An antibody Fv against a PemK family transcriptional regulator

The starting design was an antibody Fv, modelled against a PemK family transcriptional regulator from Bacillaceae. The structures and the effects on binding described here may look plausible, but all were computed and none was measured.

Target sequence: MIKTVKRGEVYLANMDTDVQGVLIVQNNRGNLFSPTTIVLEIKDTKIDYFSLRTIDKSRLIKRVGQLSTYQMQQVSENMTAVILGVREPALV

Starting design: VH: QVQLQQSGAELVRPGTSVKVSCKASGYTRTNRYLQWIKQRPGQGLEWIGVIMLSMGLSDYNANFKGKATLTADKSSSIVYMQLSSLTSDDSAVYFCARFSPARFEGFPYWGQGTTLTVSS VL: DVVMTQTPLSLPVSLGDQASISCSSSQSYLYFNAINLQHWYLQKPGQSPKLLIYKGSKRYSGVPDRFSGSGSGTYFTLKISRVEAEDLGVYFCSQEGLSVDTFGGGTKLEIK

Modelled complex:
């Protein structure tokens, strides 16, 4: 009965203080087997890379679309820089 | 106050496309969501899809994938629904509606409906 | 896919009667804190549907207290304790889903 969510999908979610758009960023193996998923909050028109959250899937209210493969590549690059503290190599 | 004003009735021929609009007034903030519902004469209500105005993202009932396309003009708070490859089965009243997810109130606000007649 | 079965299809009444309308859902959804995502609407001729009851039992603003909703899961009901002329029309139940919202087929409340 738990609906499968996929990395790259965008949902409305109950984040306790408000209803927010969220982007699913957890990998799809985790999404298949876990009652939780990992999201980035969407504030206004922007993905907030400082608002990485693990939430119960039951907080998801409505699927509102998904990002393209190209967009998700950019998301992954930004997460690497912002969340993991990894930067592009310096030029010589 | 929230108002949803829809475009006027359409009379069109089979095989064509039509684009109908829904303008939200009195509220223009981001994270606004509009949904579309179909009602054939003497029949129930059928959910078509949802659009997130802030990002222009949309999702659809599987029965309407390839039939309906939702787009938004965020600057004017107008949502458009295009229906393609029209047949007599598409003749219906189409409502836009706004749901209230923070209060779980279903659809408290509905547009007045747009009547679409597809005839040969 | 969720199937909503609404009964009866037509409900003839006299003014002042009690009326009861039922909906059966082929699936219930589990939502955070067991929040009920089932709602009731009234559509008068030539008008858009109007929200009456949300979360299974909560009256929307301006809805008279003669309307009450009960039940959850796969079976829920709407009751009108004393039908008035303004209550005539078609009633729809609904259930929200994560991907698709589903409506019942409607019940016409009419004078017999």
């Amino acid at each position: 009965m738990i609906k499968t969510v996929k990395r790259g999908e965008v949902y409305l979610a109950n984040m306790d203080t408000d209803v927010q758009g969220v982007l699913i960023v957890q990998n799809n193996r985790g999404n298949l087997f876990s009652p939780t998923t990992i999201v980035l909050e969407i504030k206004d028109t922007k993905i907030d890379y400082f608002s990485l959250r693990t939430i119960d899937k039951s907080r998801l209210i409505k699927r509102v679309g998904q990002l393209s493969t190209y967009q998700m590549q950019q998301v992954s690059e930004n997460m690497t820089a912002v969340i993991l503290g990894v930067r592009e190599p310096a030029l010589v | 106050q929230v108002q949803l004003q829809q475009s006027g009735a359409e009379l069109v021929r089979p095989g064509t496309s039509v684009k109908v609009s829904c303008k939200a007034s009195g509220y223009t903030r981001t994270n606004r969501y509009l949904q579309w519902i179909k009602q054939r004469p003497g029949q129930g209500l059928e959910w078509i899809g949802v659009i997130m105005l802030s990002m222009g993202l949309s999702d659809y009932n599987a029965n309407f994938k390839g039939k309906a396309t939702l787009t938004a003009d965020k600057s004017s708070s107008i949502v458009y629904m295009q229906l393609s490859s029209l047949t007599s089965d598409d003749s219906a009243v189409y409502f836009c509606a706004r749901f209230s997810p923070a209060r779980f109130e279903g659809f408290p606000y509905w547009g007045q409906g747009t009547t679409l007649t597809v005839s040969s | 896919d969720v199937v909503m079965t609404q009964t009866p299809l037509s409900l003839p009444v006299s003014l002042g009667d009690q009326a009861s309308i039922s909906c059966s859902s082929s699936q219930s959804y589990l939502y955070f804190n067991a929040i009920n995502l089932q709602h009731w609407y009234l559509q008068k001729p030539g008008q858009s549907p109007k929200l009456l009851i949300y979360k299974g039992s909560k009256r929307y603003s301006g809805v008279p207290d003669r309307f009450s909703g009960s039940g959850s899961g796969t079976y829920f009901t709407l009751k009108i304790s004393r039908v008035e002329a303004e209550d005539l029309g078609v009633y729809f139940c609904s259930q929200e889903g994560l991907s698709v919202d589903t409506f019942g087929g409607g019940t016409k409340l009419e004078i017999k």

Binder residues are marked HC for the heavy chain and LC for the light chain, and numbering runs sequentially along each chain.

The Fv sat across the target strand that includes I61 to V64. Backbone hydrogen bonds joined HC S58 to target V64 and LC L98 to target R63, while HC D59 and LC D101 formed salt bridges with target R63 and K62, respectively. Around these, the heavy-chain loops covered target V10, L12, V19, I42, I61, V64 and L67, and CDR-L1 rested on target S58, R59 and I61. Each design was compared with the best so far, called the template.

Design 1 was LC G97A+L98I+D101E, all in CDR-L3. LC G97 had hydrogen-bonded through its backbone to target K62, the partner of LC D101. LC L98, besides its backbone bond, had lain against target Y11, L60, I61 and K62. Predicted affinity was far lower, and no reliable pose emerged. The substitutions were chemically modest, so this loop may have needed a precise geometry, but no single change could be blamed.

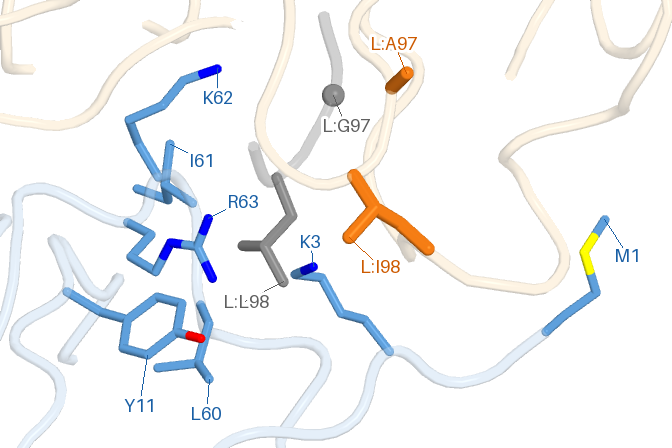
LC L98I and G97A near target Y11 and L60 to R63, superimposed on the template, with old side chains gray, new ones orange and target residues blue. Dashes in these pictures mark polar contacts in a single prediction; the text goes by what most predictions agree on, which may be fewer bonds.

Design 2 combined HC M52I+L57Q with LC D101Q. HC M52 had touched target V64, HC L57 had covered target V10 and L67, and LC D101 had paired with target K62. It underperformed badly in silico and could not be placed with confidence. Putting a polar amide on a hydrophobic patch while removing a salt bridge may have cost too much.

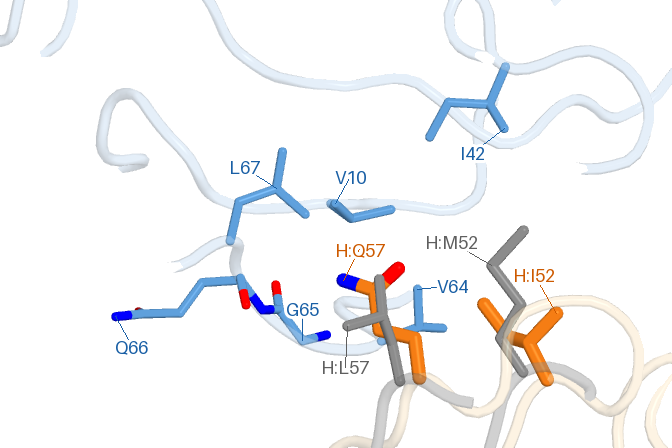
HC L57Q and M52I near target V10, V64 and L67, superimposed on the template.

Design 3 joined HC L57D to LC G97W+L98D. The leucines had rested on target V10 and L67 and around target Y11 and I61, respectively, and the glycine had bonded to target K62. The result was a large predicted loss, with no dependable pose. Carboxylates are costly to bury against nonpolar groups, and tryptophan may not have fitted in place of glycine.

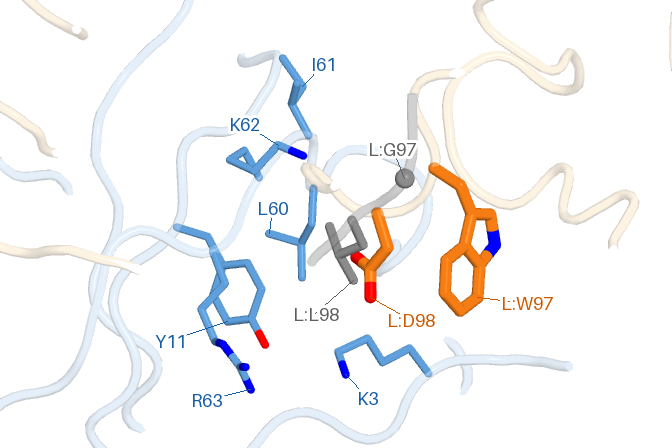
LC L98D and G97W near target Y11, I61 and K62, superimposed on the template.

Design 4 made one change, HC F104R, at a CDR-H3 position that had no consistent contact with the target. Predicted affinity was higher, and this became the template. The arginine lay against target I61, and framework residue HC W47 now met target K62. LC Y31 let go of target R59, and LC L98 no longer pressed on target K62. Arginine's long aliphatic stem can cover a hydrophobic side chain while its charge stays in water, which may explain the gain, although the wider rearrangement could also have contributed.

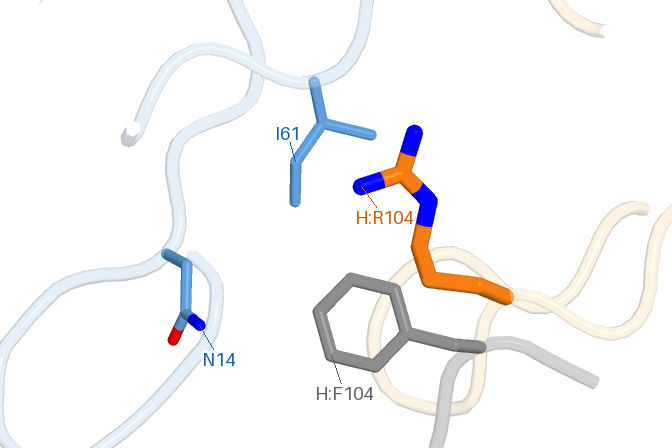
HC F104R with target N14 and I61.

Design 5 was LC L98G. In the new template this leucine touched target K3, Y11, L60 and I61 and kept its backbone bond to target R63. Computed binding went down. Glycine preserved that bond but none of the packing, and the neighbouring bond from LC G97 to target K62 disappeared. The side chain probably both filled a hydrophobic site and steadied the loop.

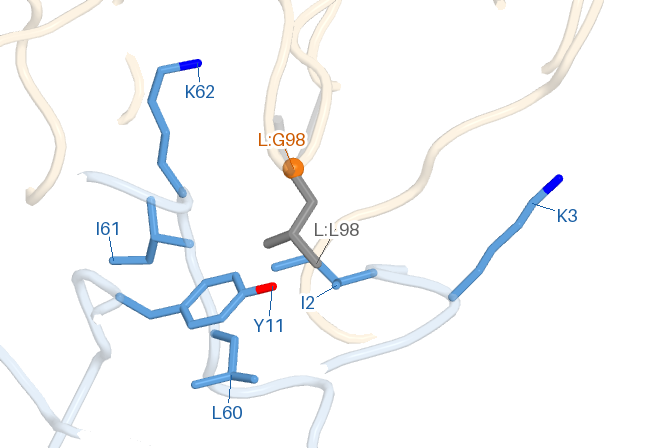
LC L98G with target K3, Y11, L60 and I61.

Design 6, LC L98I, replaced the same leucine, which lay among target K3, Y11, L60 and I61. The change was predicted to be harmless, though it brought no clear gain and was not kept. Isoleucine reproduced the leucine's contacts, and LC S99 added a hydrogen bond to target K3. The site seemed to need hydrophobic bulk more than a particular branching. In hindsight, L98I alone was an unlikely cause of the loss in design 1.

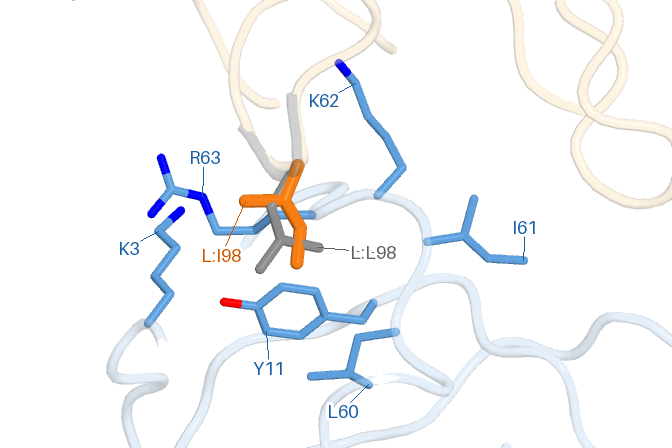
LC L98I with target K3, Y11, L60 and I61.

Design 7 brought together HC Y33E+S58L and LC L98F. HC Y33 had covered target L12, HC S58 had paired with the backbone of target V64, and LC L98 had occupied the site just described. Computed binding fell sharply. The glutamate only grazed target L12, and HC L58 brushed target V64 and G65 without the backbone bond. The phenylalanine kept most of the leucine's contacts, but HC D59 lost its packing on target R63 and LC G97 its bond to target K62. The contacts pointed toward the heavy-chain changes, though neither was tested alone.

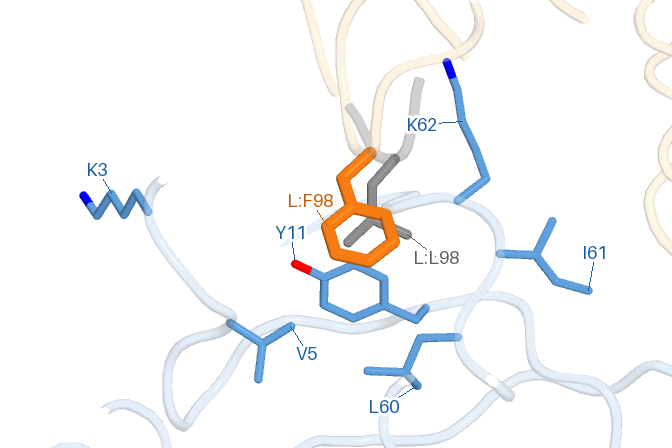
LC L98F with target Y11, L60 and I61.

Design 8 tried HC M55Y in CDR-H2, where methionine had leaned on target I42. It underperformed the template in silico. Tyrosine retained that contact and also reached target T45 and K46, while HC W47 lost touch with target K62. The rigid ring may have nudged the Fv out of position, so touching more of the target was no guarantee of a better fit.

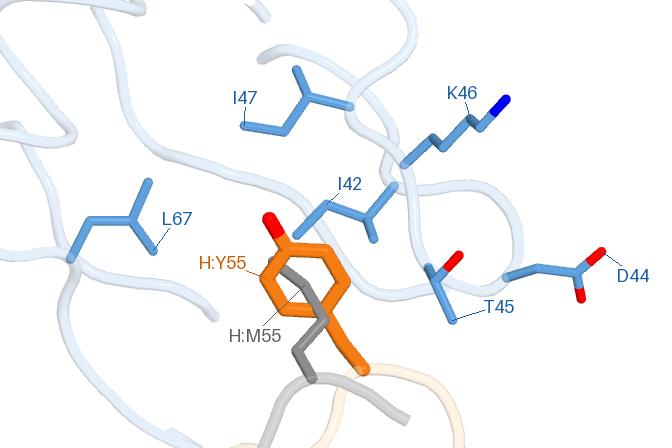
HC M55Y with target I42, T45 and K46.

Design 9 was HC M55L+S58G with LC G97I. The original residues had, in that order, touched target I42, paired with the backbone of target V64 and bonded to target K62. Together the changes were predicted to be very harmful, and the pose became uncertain. Added flexibility at HC 58 and a branched side chain at LC 97 could each have disturbed the hydrogen bonds along the target strand.

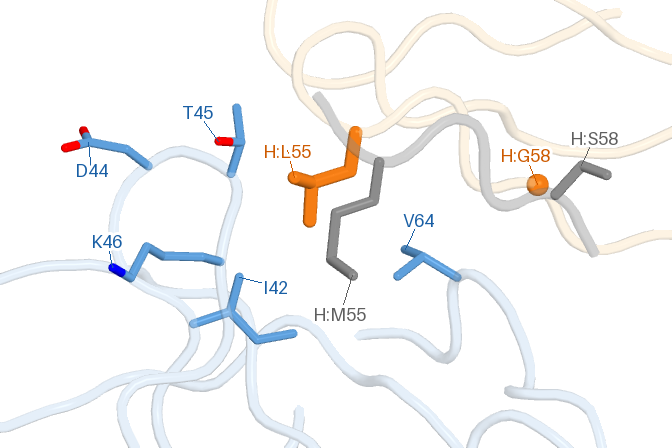
HC M55L and S58G near target I42 and V64, superimposed on the template.

Design 10, LC L30Y, altered a CDR-L1 leucine that had no lasting hold on the target. Predicted affinity was about the same, and the template stayed. The tyrosine only skimmed target L60, probably too lightly to matter.

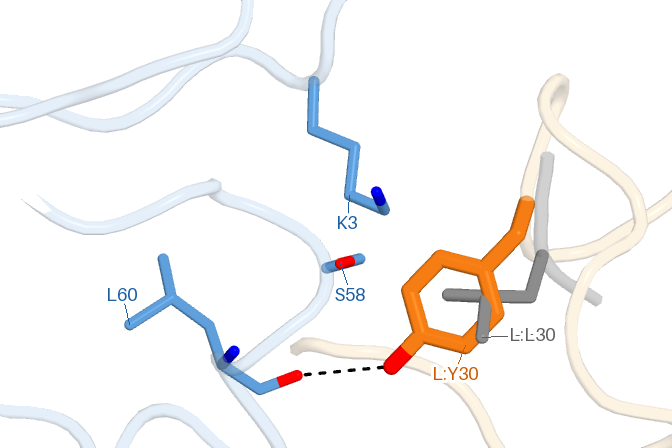
LC L30Y with target K3, S58 and L60.

Design 11 combined HC R29G+T30K with LC Y31D. In the template HC R29 formed a salt bridge with target D18, while HC T30 and LC Y31 had no regular partner. This design outperformed the template in silico and replaced it, carrying all three changes forward. The salt bridge was gone, the lysine lay loosely near target D18 and D44, and the aspartate brushed target I2. HC N31 gained a hydrogen bond to the backbone of target V19, HC M55 reached target T45, and LC F32 left target S58. Glycine may have let CDR-H1 settle differently, with lysine keeping a positive charge near the acidic residues, but the individual contributions remained unknown.

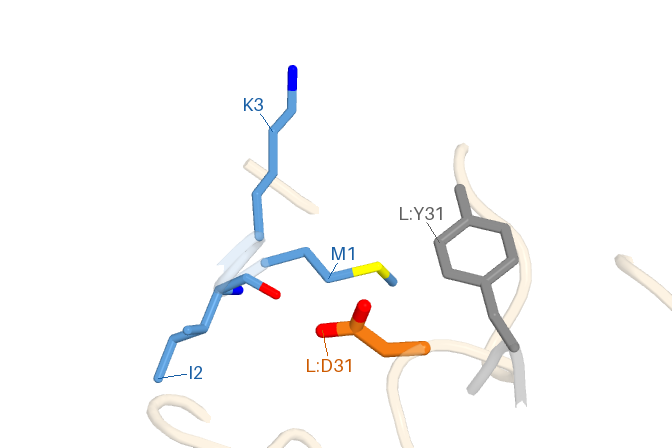
LC Y31D near target M1, I2 and K3, with the two designs superimposed.

Design 12, HC E105D, shortened a CDR-H3 side chain that made no consistent target contact. This was a predicted loss. The aspartate made none either, yet HC L57 lost target L67 and LC S99 lost a backbone bond to target K62. The effect was presumably indirect, perhaps through loop shape.

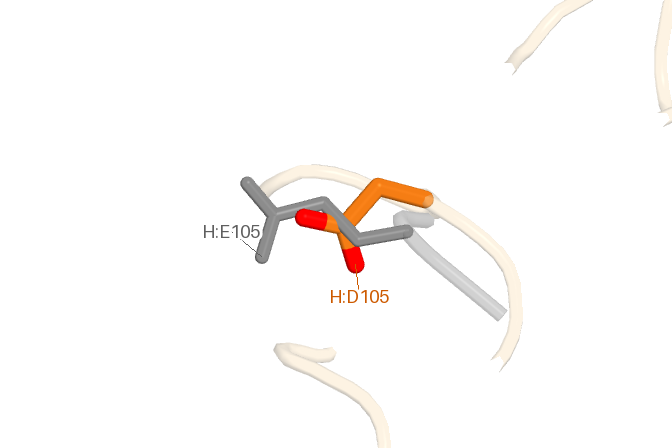
HC E105D, with no target residue close enough to be drawn.

Design 13 was LC S28W+E96R+D101Y. LC S28 and E96 had only grazed target M1 and I61, respectively, whereas LC D101 held the salt bridge to target K62. Predicted affinity was much lower, and no trustworthy pose was found. Removing two negative charges and adding a positive one probably suited the region of target K62 and R63 poorly, and the new bulk may have compounded this.

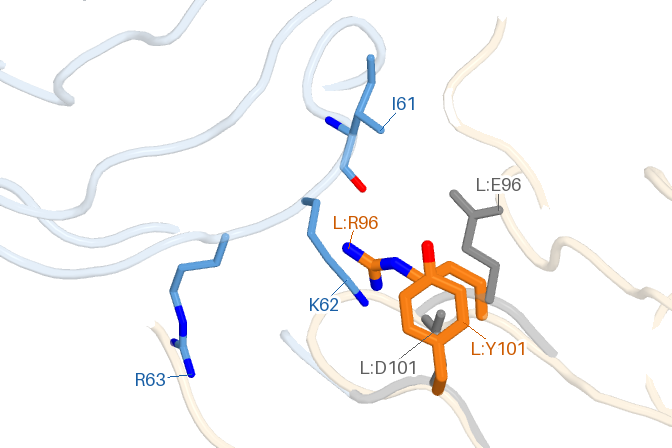
LC E96R and D101Y near target I61, K62 and R63, superimposed on the template.

Design 14 introduced HC M52L, where methionine had rested on target V64. Computed binding was essentially unchanged, so methionine was retained. Leucine made the same contact, suggesting that either medium-sized hydrophobic side chain could cover this valine.

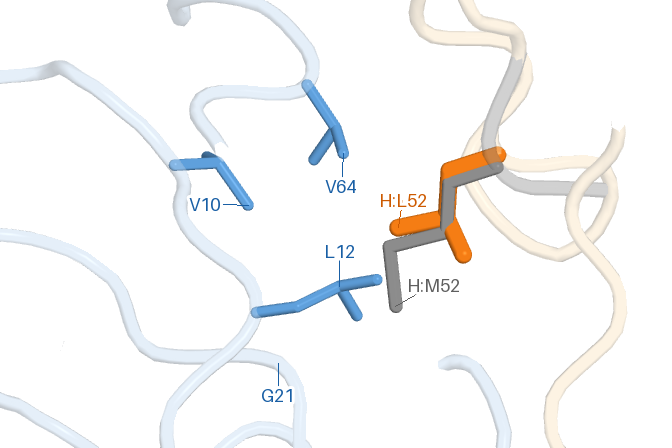
HC M52L with target V10, L12, G21 and V64.

Design 15, HC P108G, replaced a CDR-H3 proline with no steady partner on the target. The change was predicted to be harmful. Glycine found no partner either, and LC S99 lost its backbone bond to target K62. Proline restricts the backbone and glycine frees it, so a looser loop was a plausible cause.

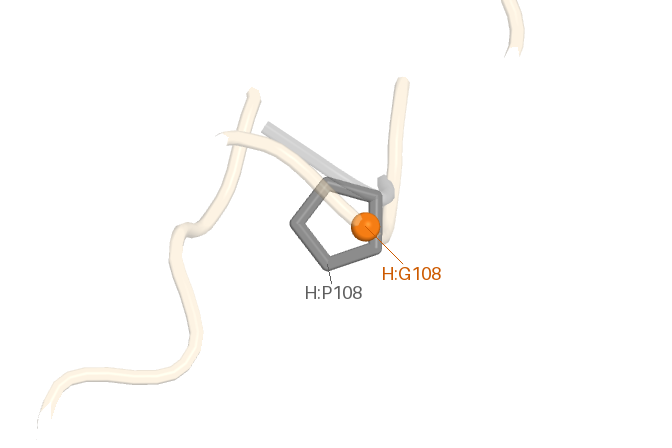
HC P108G, with no target residue near enough to appear.

Design 16 was HC L34M, at a CDR-H1 position without regular target contact. It performed about as well as the template in silico and was not adopted. Methionine likewise stayed off the target. The bond from HC N31 to target V19 vanished, which suggested that this bond was not essential.

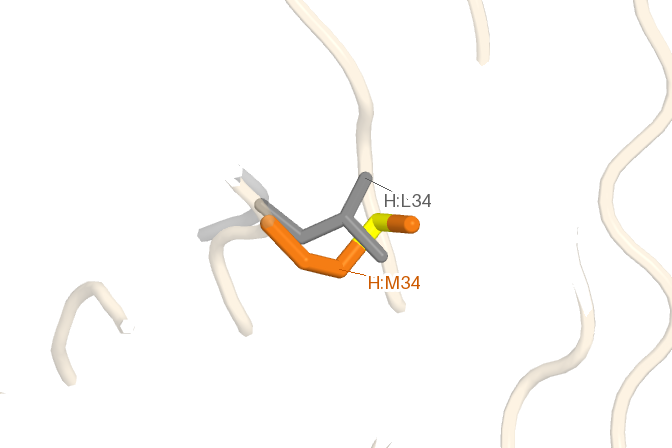
HC L34M, with no target residue within drawing range.

Design 17 combined HC Y33R+P101Y with LC S99A. HC Y33 had covered target L12, and HC P101 had lain against target V19 and I61. LC S99 had touched target I2 and hydrogen-bonded to target K62 and R63. Computed binding went down steeply, and the complex could not be modelled confidently. A charge beside target L12, a large ring in place of proline and the loss of the serine hydroxyl could each have contributed.

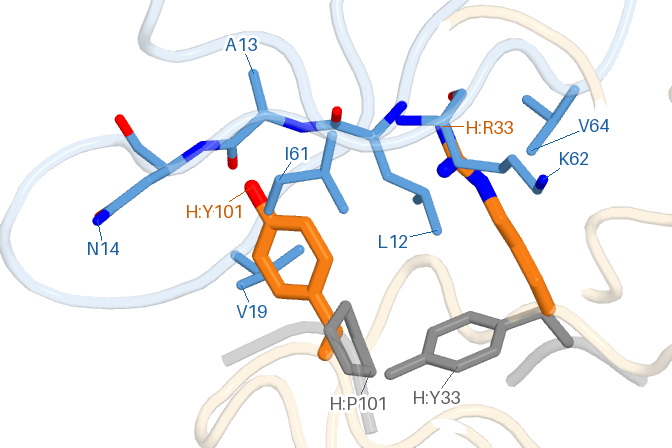
HC P101Y and Y33R near target L12, V19 and I61, superimposed on the template.

The best design overall was design 11, carrying HC R29G+T30K+F104R and LC Y31D. Its predicted affinity was far higher than that of the starting design, and its interface was modelled with confidence.

Final design: VH: QVQLQQSGAELVRPGTSVKVSCKASGYTGKNRYLQWIKQRPGQGLEWIGVIMLSMGLSDYNANFKGKATLTADKSSSIVYMQLSSLTSDDSAVYFCARFSPARREGFPYWGQGTTLTVSS VL: DVVMTQTPLSLPVSLGDQASISCSSSQSYLDFNAINLQHWYLQKPGQSPKLLIYKGSKRYSGVPDRFSGSGSGTYFTLKISRVEAEDLGVYFCSQEGLSVDTFGGGTKLEIK

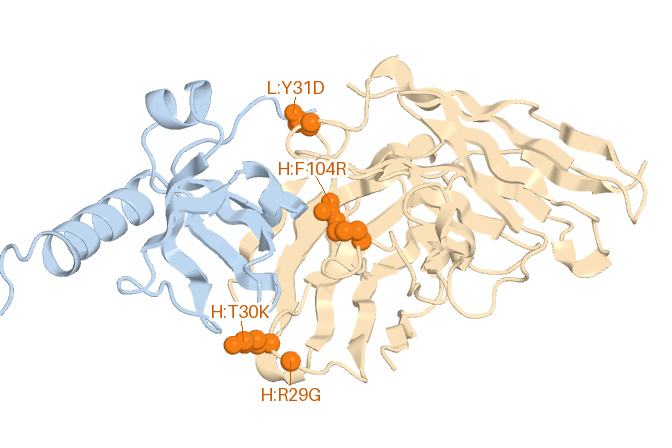
The whole final complex, with the target pale blue, the binder pale orange and side chains that differ from the start as orange spheres.

For this target, the predictions favored a binder that gripped the strand from target I61 to V64. HC S58 and LC G97, L98 and S99 supplied the hydrogen bonds, and the aspartates at HC 59 and LC 101 answered target R63 and K62. Hydrophobic cover surrounded them: leucine or isoleucine at LC 98 against target Y11, L60 and I61, methionine or leucine at HC 52 on target V64, HC Y33 and F99 on target L12, HC P101 on target V19, and HC L57 on target V10 and L67. Methionine was preferred to tyrosine at HC 55, beside target I42, and arginine to phenylalanine at HC 104, beside target I61. The predicted gains came from changing positions with little or no contact, in one case together with giving up the salt bridge to target D18.

The predictions argued against stripping the side chain from LC 98 and against HC E105D or P108G, although those two positions made no steady target contact. They also disfavored enlarging LC G97, replacing LC D101 or HC S58, and putting charged or polar groups at HC 33, HC 57 or LC 98, but that evidence came only from designs with several changes at once.